# Side-chain replacements in a nanobody against a DUF6894 protein

The target is a DUF6894 domain-containing protein from Rubellimicrobium rubrum.

Target sequence: MPRYFFNIEDDRHLSDQVGVVLPDLEAARVTAVATSGAIIKDHAKRFWPDPNWKMRVTDEQGSIVCDLSFTGTVGAS

Starting nanobody, numbered sequentially along the chain: QVQLQESGGGLVQAGGSLRLSCAGSGRTDSILYTAWFRQAPGKEREFVSSIFFIVGLLVYRDSVKGRFTIARDNAANAVYLQMNSLKPEDTAVYYCAARDFLDFQIYWGQGTQVTVSS

Predicted structure:
């Protein structure tokens, strides 16, 4: 059963040393999208000081399964 | 700070059933998934099953598919592993684990012994 590593690049830079057992690449990508949404929702008030949030999912060989990014800009007033 | 406590282990004859419970306490609202692992004496800890709360994904080790069922009870803040058609090779200490992606921590229970006699 393959294992995937969910690495988060925000102000804390969180590296996944344990990994998550998921059945295939599709499950890993869906889980990545859902997980990123939950994290961003929970951290909404902390987003604007550094409006760049990234997640990189890799397999056991270190190959990139997906890269996700969430960015924002503010308008001039 | 999440604490996990397993229960429901015991001695059972081959072909029998047990239901394990993983009860969570503390800050549990940011837990994204709960998983069961098991470890037999002299062997490495191995993955058994997991449940991903947001996506509703259930994952099983191939050797337990069709025999084990993982489920969540939100009201009780607990995850259950229903183990049917038990075999002697299922004998192990079973651990639950939960993952919090907000602080990137994995939390482990103390374990519960499952013994399946032939």
């Amino acid at each position: 059963m393959p294992r995937y590593f969910f690495n988060i690049e925000d102000d804390r830079h969180l590296s996944d040393q344990v990994g998550v057992v998921l059945p295939d690449l599709e499950a890993a990508r869906v889980t990545a999208v859902a997980t990123s949404g939950a994290i961003i929702k929970d951290h909404a008030k902390r987003f604007w000081p550094d409006p760049n949030w990234k997640m990189r999912v890799t397999d056991e060989q270190g190959s990139i399964v997906c890269d996700l990014s969430f960015t924002g800009t503010v308008g001039a007033s | 700070q999440v604490q996990l406590q397993e229960s429901g282990g015991g001695l059972v004859q081959a072909g029998g059933s047990l239901r394990l419970s993983c009860a969570g306490s503390g800050r549990t609202d940011s837990i994204l998934y709960t998983a069961w692992f098991r470890q037999a004496p002299g062997k490495e800890r191995e993955f058994v099953s997991s449940i991903f709360f947001i996506v509703g994904l259930l994952v099983y080790r191939d050797s337990v598919k069709g025999r084990f069922t993982i489920a969540r009870d939100n009201a009780a803040n607990a995850v259950y592993l229903q183990m049917n058609s038990l075999k002697p090779e299922d004998t192990a200490v079973y651990y639950c684990a939960a993952r919090d992606f907000l602080d990137f921590q994995i939390y482990w229970g103390q374990g519960t012994q499952v013994t399946v006699s032939s």

None of these binders has been made or assayed, so every structure and outcome is a prediction.

## Trial 1: R99N and F101M

With R99N and F101M in CDR3, the binder scores far below the starting design. Originally, Arg99 forms a salt bridge with target Asp16, and Phe101 rests on target Ile39. The variant cannot be placed reliably. Neutral asparagine cannot keep the bridge, a plausible cause, though losing the ring may also matter.

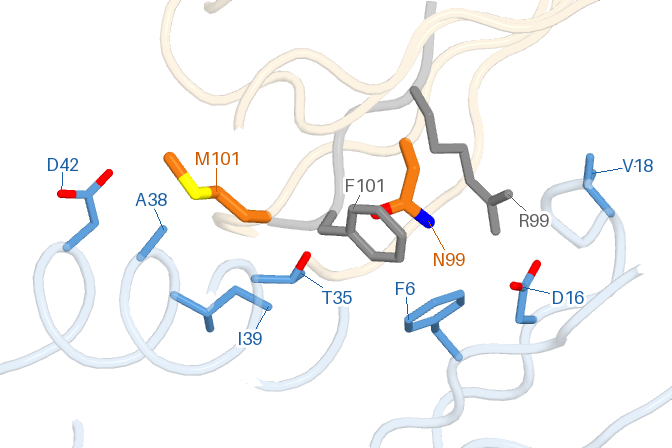
R99N and F101M, with old side chains gray, new ones orange and target residues, including Asp16 and Ile39, blue. Throughout, dashed lines are the polar contacts of just the one model drawn; a bond that most other predictions lack is treated as absent in the text.

## Trial 2: F104M

The CDR3 replacement F104M scores level with the starting design and is not kept. Phe104 lies against the target's strand residues Phe6 and Ile8, while methionine meets Ile8 and Leu14. Binder Arg99 gains a hydrogen bond to the backbone of target Gly19. A flexible hydrophobic chain apparently substitutes adequately for the ring.

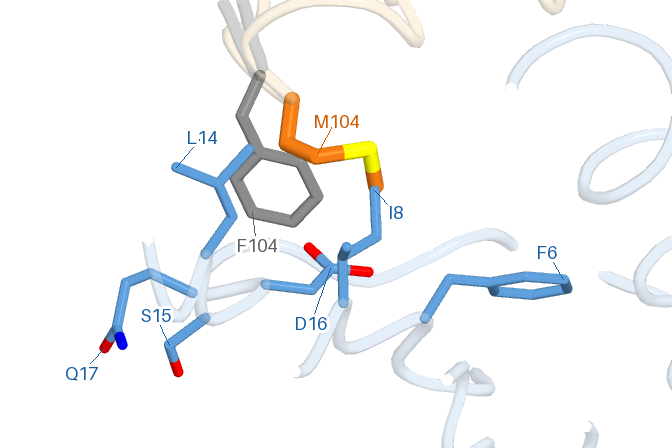
F104M beside target Phe6, Ile8 and Leu14.

## Trial 3: I54L and F101Y

Together, I54L and F101Y come out ahead in the prediction and become the running best. In CDR2, Leu54 retains the contact with target Ala34, and in CDR3, Tyr101 retains target Ile39. Both also reach target Ala38. Binder Phe104 adds target Ile39, and Arg99 bonds to the backbone of target Gly19. Fuller coverage of the nonpolar helix face may explain the gain, though neither replacement is isolated.

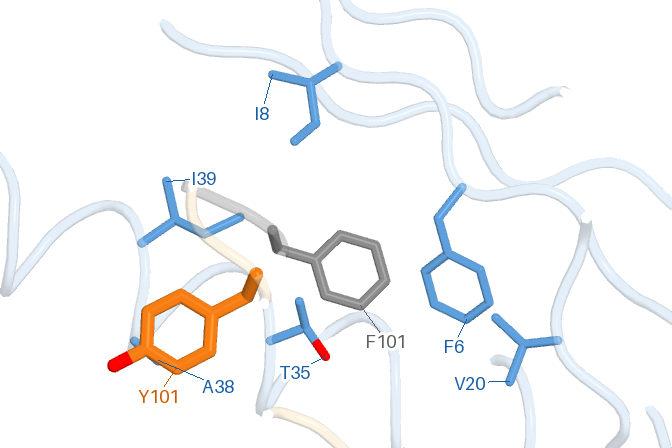
F101Y with target Thr35, Ala38 and Ile39.

## Trial 4: V59F and L102V

Combining V59F and L102V drops the score far below the running best. Val59 in CDR2 normally touches target Met1 and Pro23. Leu102 in CDR3 lies against target Asp42 and makes a backbone hydrogen bond to target Arg12. No dependable complex emerges for the variant, so crowding by phenylalanine and loop distortion by β-branched valine are only guesses.

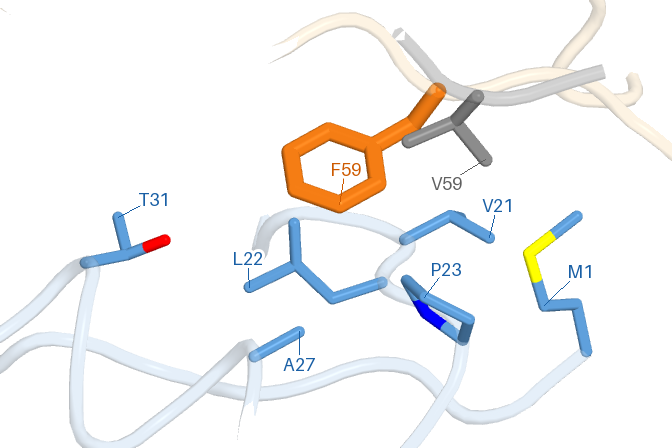
V59F near target Met1 and Pro23.

## Trial 5: Y101W

Y101W leaves predicted binding essentially unchanged, so tyrosine stays. Tryptophan covers the same target residues, Ala38 and Ile39, while binder Phe104 loses its contact with Ile39. The larger ring seems to fit without adding anything useful.

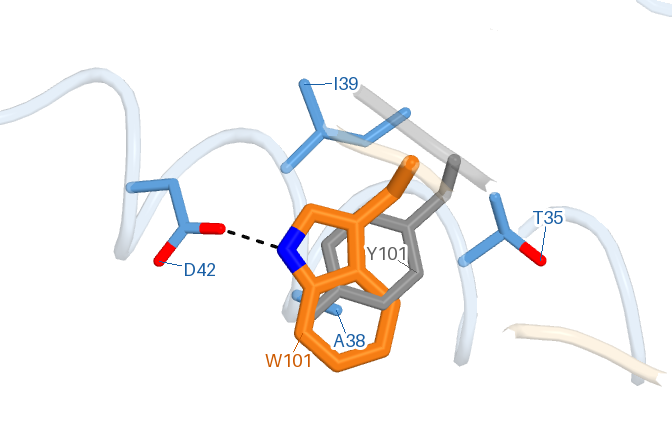
Y101W alongside target Ala38 and Ile39.

## Trial 6: L32T and Y33I

The CDR1 pair L32T and Y33I is predicted to bind more weakly than the running best. Leu32 leans on target Thr35, whereas threonine finds no lasting partner. Ile33 preserves tyrosine's contact with target Val20. Binder Arg99 and Tyr101 gain target Val20 and Asp42, respectively, but this may not offset the smaller nonpolar surface of CDR1.

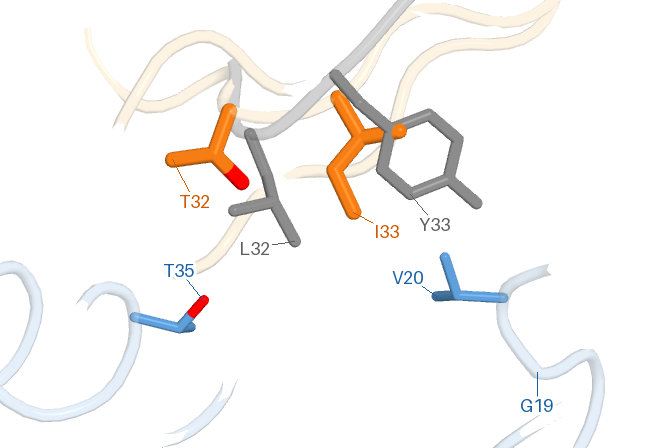
L32T and Y33I with target Gly19, Val20 and Thr35.

## Trial 7: D103T and F104M

D103T with F104M scores above the running best, and both CDR3 replacements carry forward. Residue 103 only grazes target Leu14, before and after. Phe104 touches target Phe6, Ile8, Thr35 and Ile39, while Met104 keeps just Ile8, so the contacts do not explain the gain. The neutral result for F104M in trial 2 suggests that removing aspartate's charge helps, but that trial has a different background.

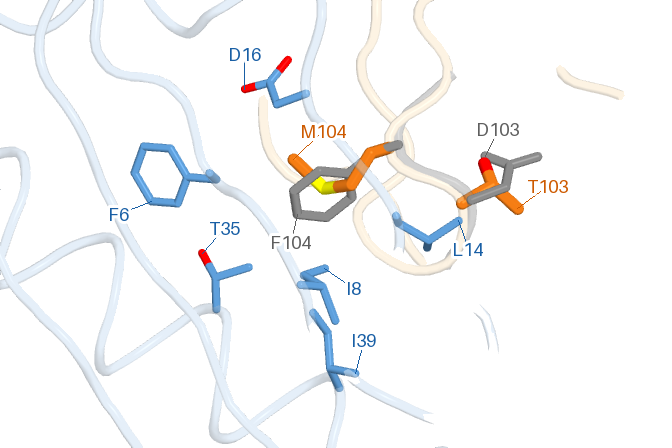
D103T and F104M near target Phe6, Ile8 and Leu14.

## Trial 8: F52N and R99E

The variant carrying F52N and R99E comes out far behind in the prediction. In the running best, Phe52 of CDR2 sits on target Val20, Leu22 and Thr31, while Arg99 engages target Asp16 and Gly19. The variant has no trustworthy binding orientation. Glutamate probably repels Asp16, and polar asparagine is probably ill suited to the largely nonpolar patch.

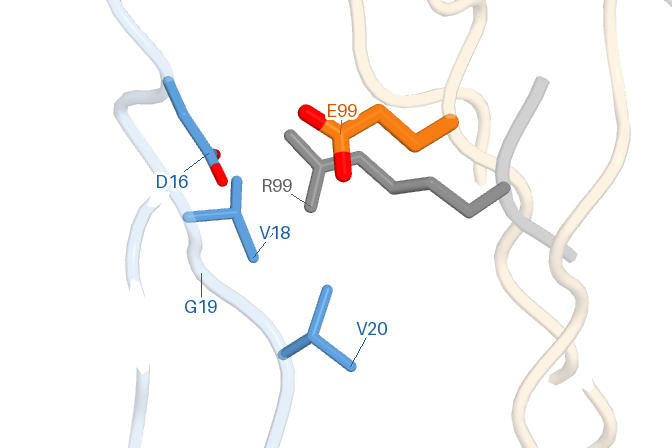
R99E with target Asp16 and Gly19.

## Trial 9: G56D

With G56D in CDR2, the binder is predicted to bind more tightly and becomes the running best. Neither glycine nor aspartate touches the target consistently, and binder Leu32 loses its firm contact with target Thr35. The contacts leave the gain unexplained, though an effect on loop shape is possible.

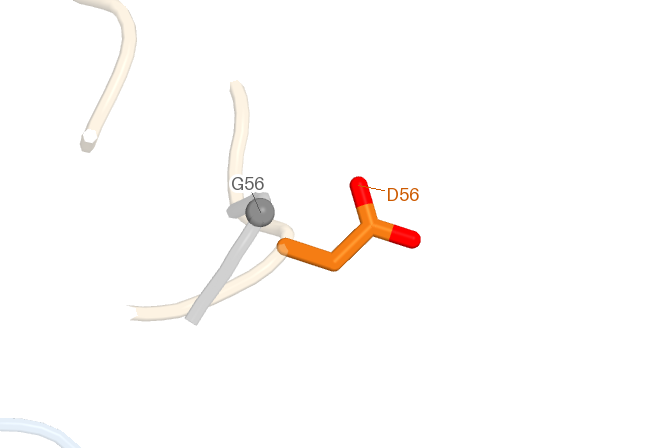
G56D, with no target residue close enough to draw.

## Trial 10: Y33N and I106L

Y33N and I106L together roughly tie with the running best and are set aside. Tyr33 in CDR1 and Ile106 in CDR3 rest on target Val20 and Val18, respectively, and their replacements merely brush them. New contacts from binder Arg99 to target Val20 and from binder Tyr101 to target Thr35 may compensate.

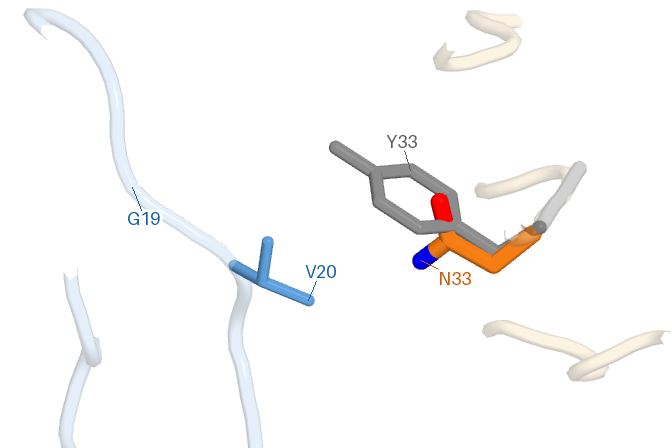
Y33N beside target Gly19 and Val20.

## Trial 11: L32H

L32H scores far below the running best. This CDR1 leucine now only skims target Val20, Thr31 and Thr35. Histidine holds no stable contact, and binder Arg99 loses its hydrogen bond to target Gly19. Leucine may help position the neighboring loops, a role its light contacts would understate.

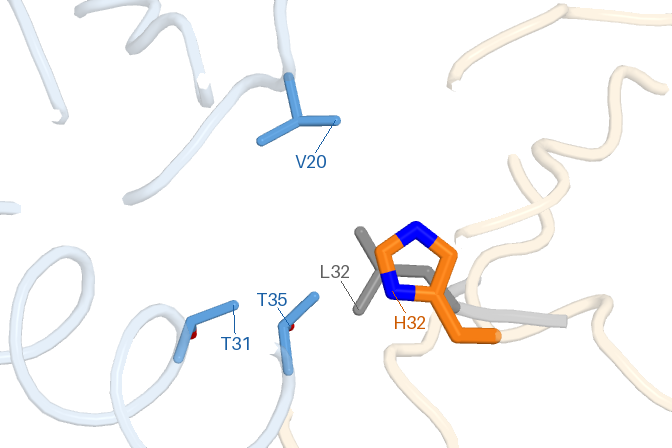
L32H near target Val20, Thr31 and Thr35.

## Trial 12: S50D and F52L

The prediction puts the CDR2 pair S50D and F52L far behind the running best. Ser50 lightly touches target Val21, and Asp50 grazes both Val20 and Val21. Leu52 keeps target Val20 and Leu22 but loses Thr31. The hydrogen bond to target Gly19 passes from binder Arg99 to Tyr33, and binder Leu32 regains target Thr35. A charge beside the valines and a smaller side chain at 52 could both be costly.

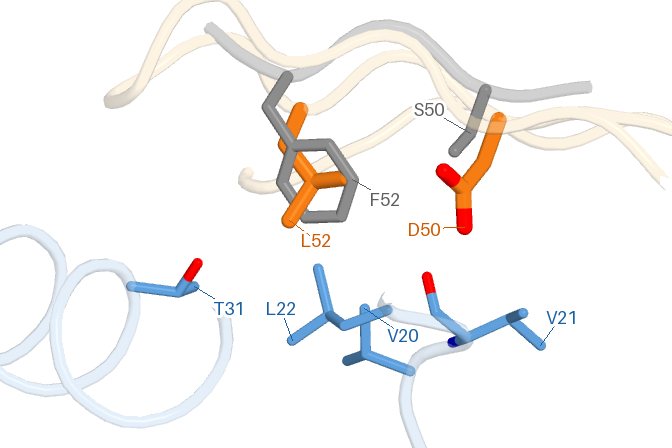
S50D and F52L with target Val20, Val21, Leu22 and Thr31.

## Trial 13: V59L and Y101V

Pairing V59L with Y101V gives a design that scores below the running best. Leu59 reaches target Pro23 as well as Met1, while Val101 keeps target Ile39 but trades Ala38 for Thr35. Binder Phe52 and Leu54 lose target Thr31 and Thr35, respectively. The fit along the helix appears poorer, and either replacement could be responsible.

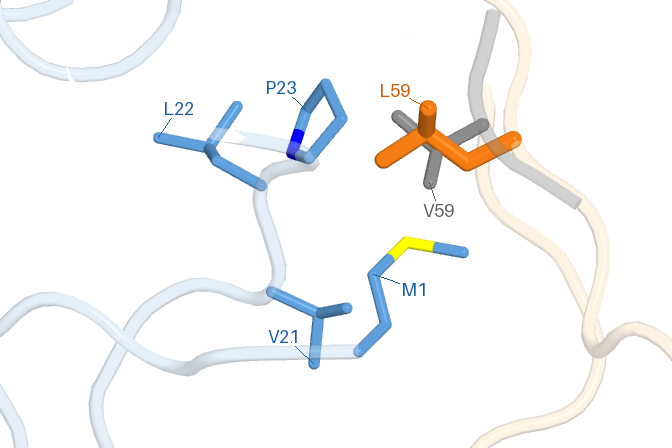
V59L beside target Met1 and Pro23.

## Trial 14: F52L

On its own, F52L is predicted to bind more weakly than the running best. Phenylalanine spans target Val20, Leu22 and Thr31, but leucine holds only Leu22, so the ring's breadth seems to matter. The loss is smaller than in trial 12, suggesting that S50D adds a penalty there.

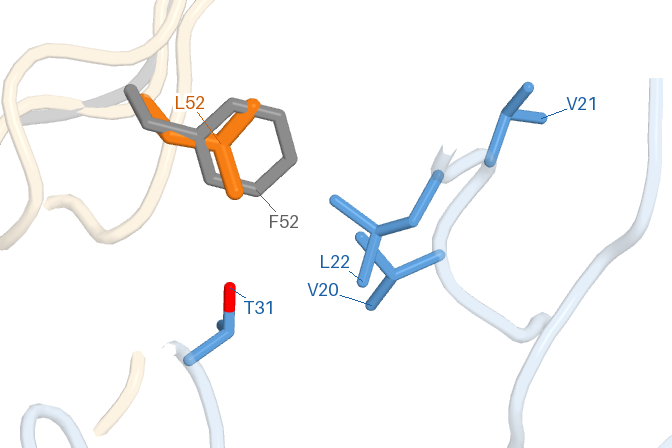
F52L against target Val20, Leu22 and Thr31.

## Trial 15: L57N

L57N in CDR2 comes out far behind in the prediction. Leucine makes glancing contact with target Leu22, Pro23, Ala27 and Thr31. Asparagine loses Pro23, and binder Val59 slips off target Met1. Leucine may shelter this mostly nonpolar patch from water better than an amide can.

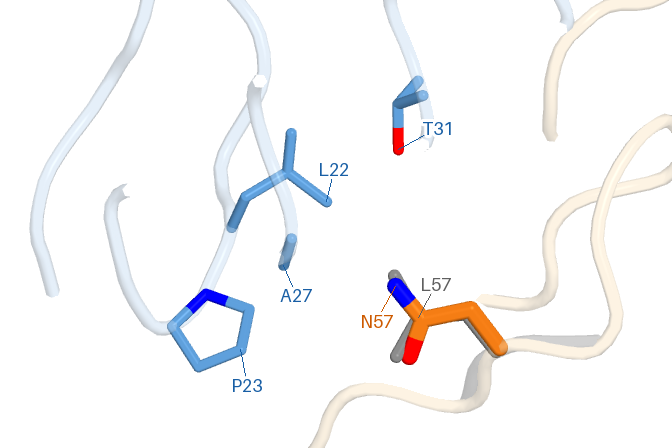
L57N among target Leu22, Pro23, Ala27 and Thr31.

## Trial 16: L32V

With L32V, the binder scores far below the running best. Valine does not sustain leucine's faint contacts, and binder Leu54 loses target Thr35 and Ala38, although Arg99 gains target Val20. Alongside the threonine and histidine variants, this suggests that position 32 needs leucine's length and shape, with hydrophobicity alone insufficient.

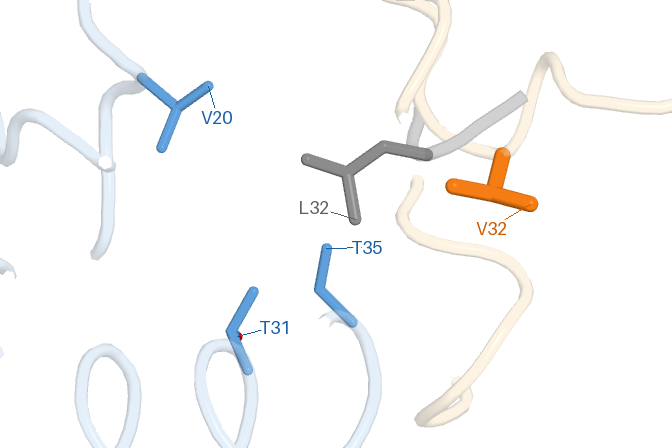
L32V near target Val20, Thr31 and Thr35.

## Trial 17: Y101W and I106E

Y101W plus I106E scores about even with the running best, which stands. Trp101 adds target Asp42 to tyrosine's contacts with Ala38 and Ile39, while Glu106 only skims target Val18, where isoleucine sits firmly. The CDR3 changes may cancel, or position 106 may simply be tolerant, as trial 10 also suggests.

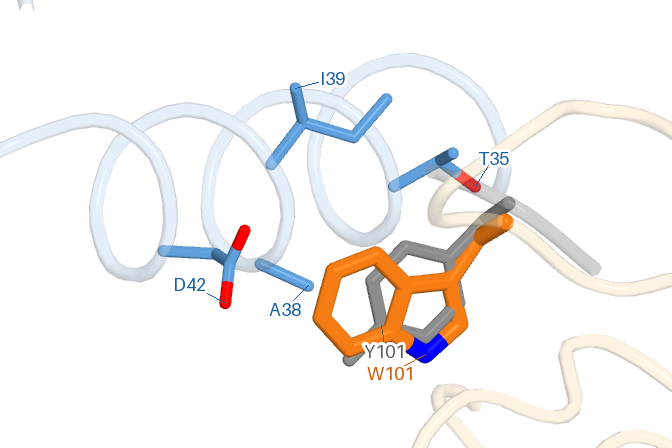
Y101W with target Ala38, Ile39 and Asp42.

## The final design: I54L, G56D, F101Y, D103T and F104M

The overall best is the design from trial 9. It scores far above the start, and its interface is modelled with confidence.

Final sequence: QVQLQESGGGLVQAGGSLRLSCAGSGRTDSILYTAWFRQAPGKEREFVSSIFFLVDLLVYRDSVKGRFTIARDNAANAVYLQMNSLKPEDTAVYYCAARDYLTMQIYWGQGTQVTVSS

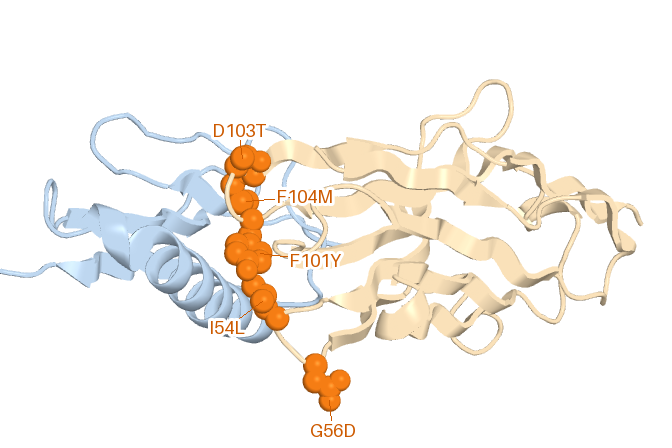
The final complex, with the target pale blue, the binder pale orange and side chains that differ from the start as orange spheres.

## What this target wants from a binder

The predictions favor broad nonpolar coverage. On the target's helix, Leu54 covers Ala34, Thr35 and Ala38, an aromatic ring at binder position 101 meets Ala38 and Ile39, and binder Val55 and Leu102 flank them. Binder Phe52 is preferred over leucine against target Val20, Leu22 and Thr31, while framework Phe47 and CDR2 Val59 cover target Val21 and Met1. Either methionine or phenylalanine at 104 suits target Ile8. Binder Arg99 appears to supply the polar anchor at target Asp16 and Gly19, though it is only ever replaced in paired trials.

The predictions also favor keeping binder Leu32 and Leu57 despite their light contacts, along with Asp56 and probably Thr103. They disfavor a shorter or polar residue at 32, an amide at 57, loss of the ring at 52 and, less certainly, an acid at 50 or loss of the positive charge at 99.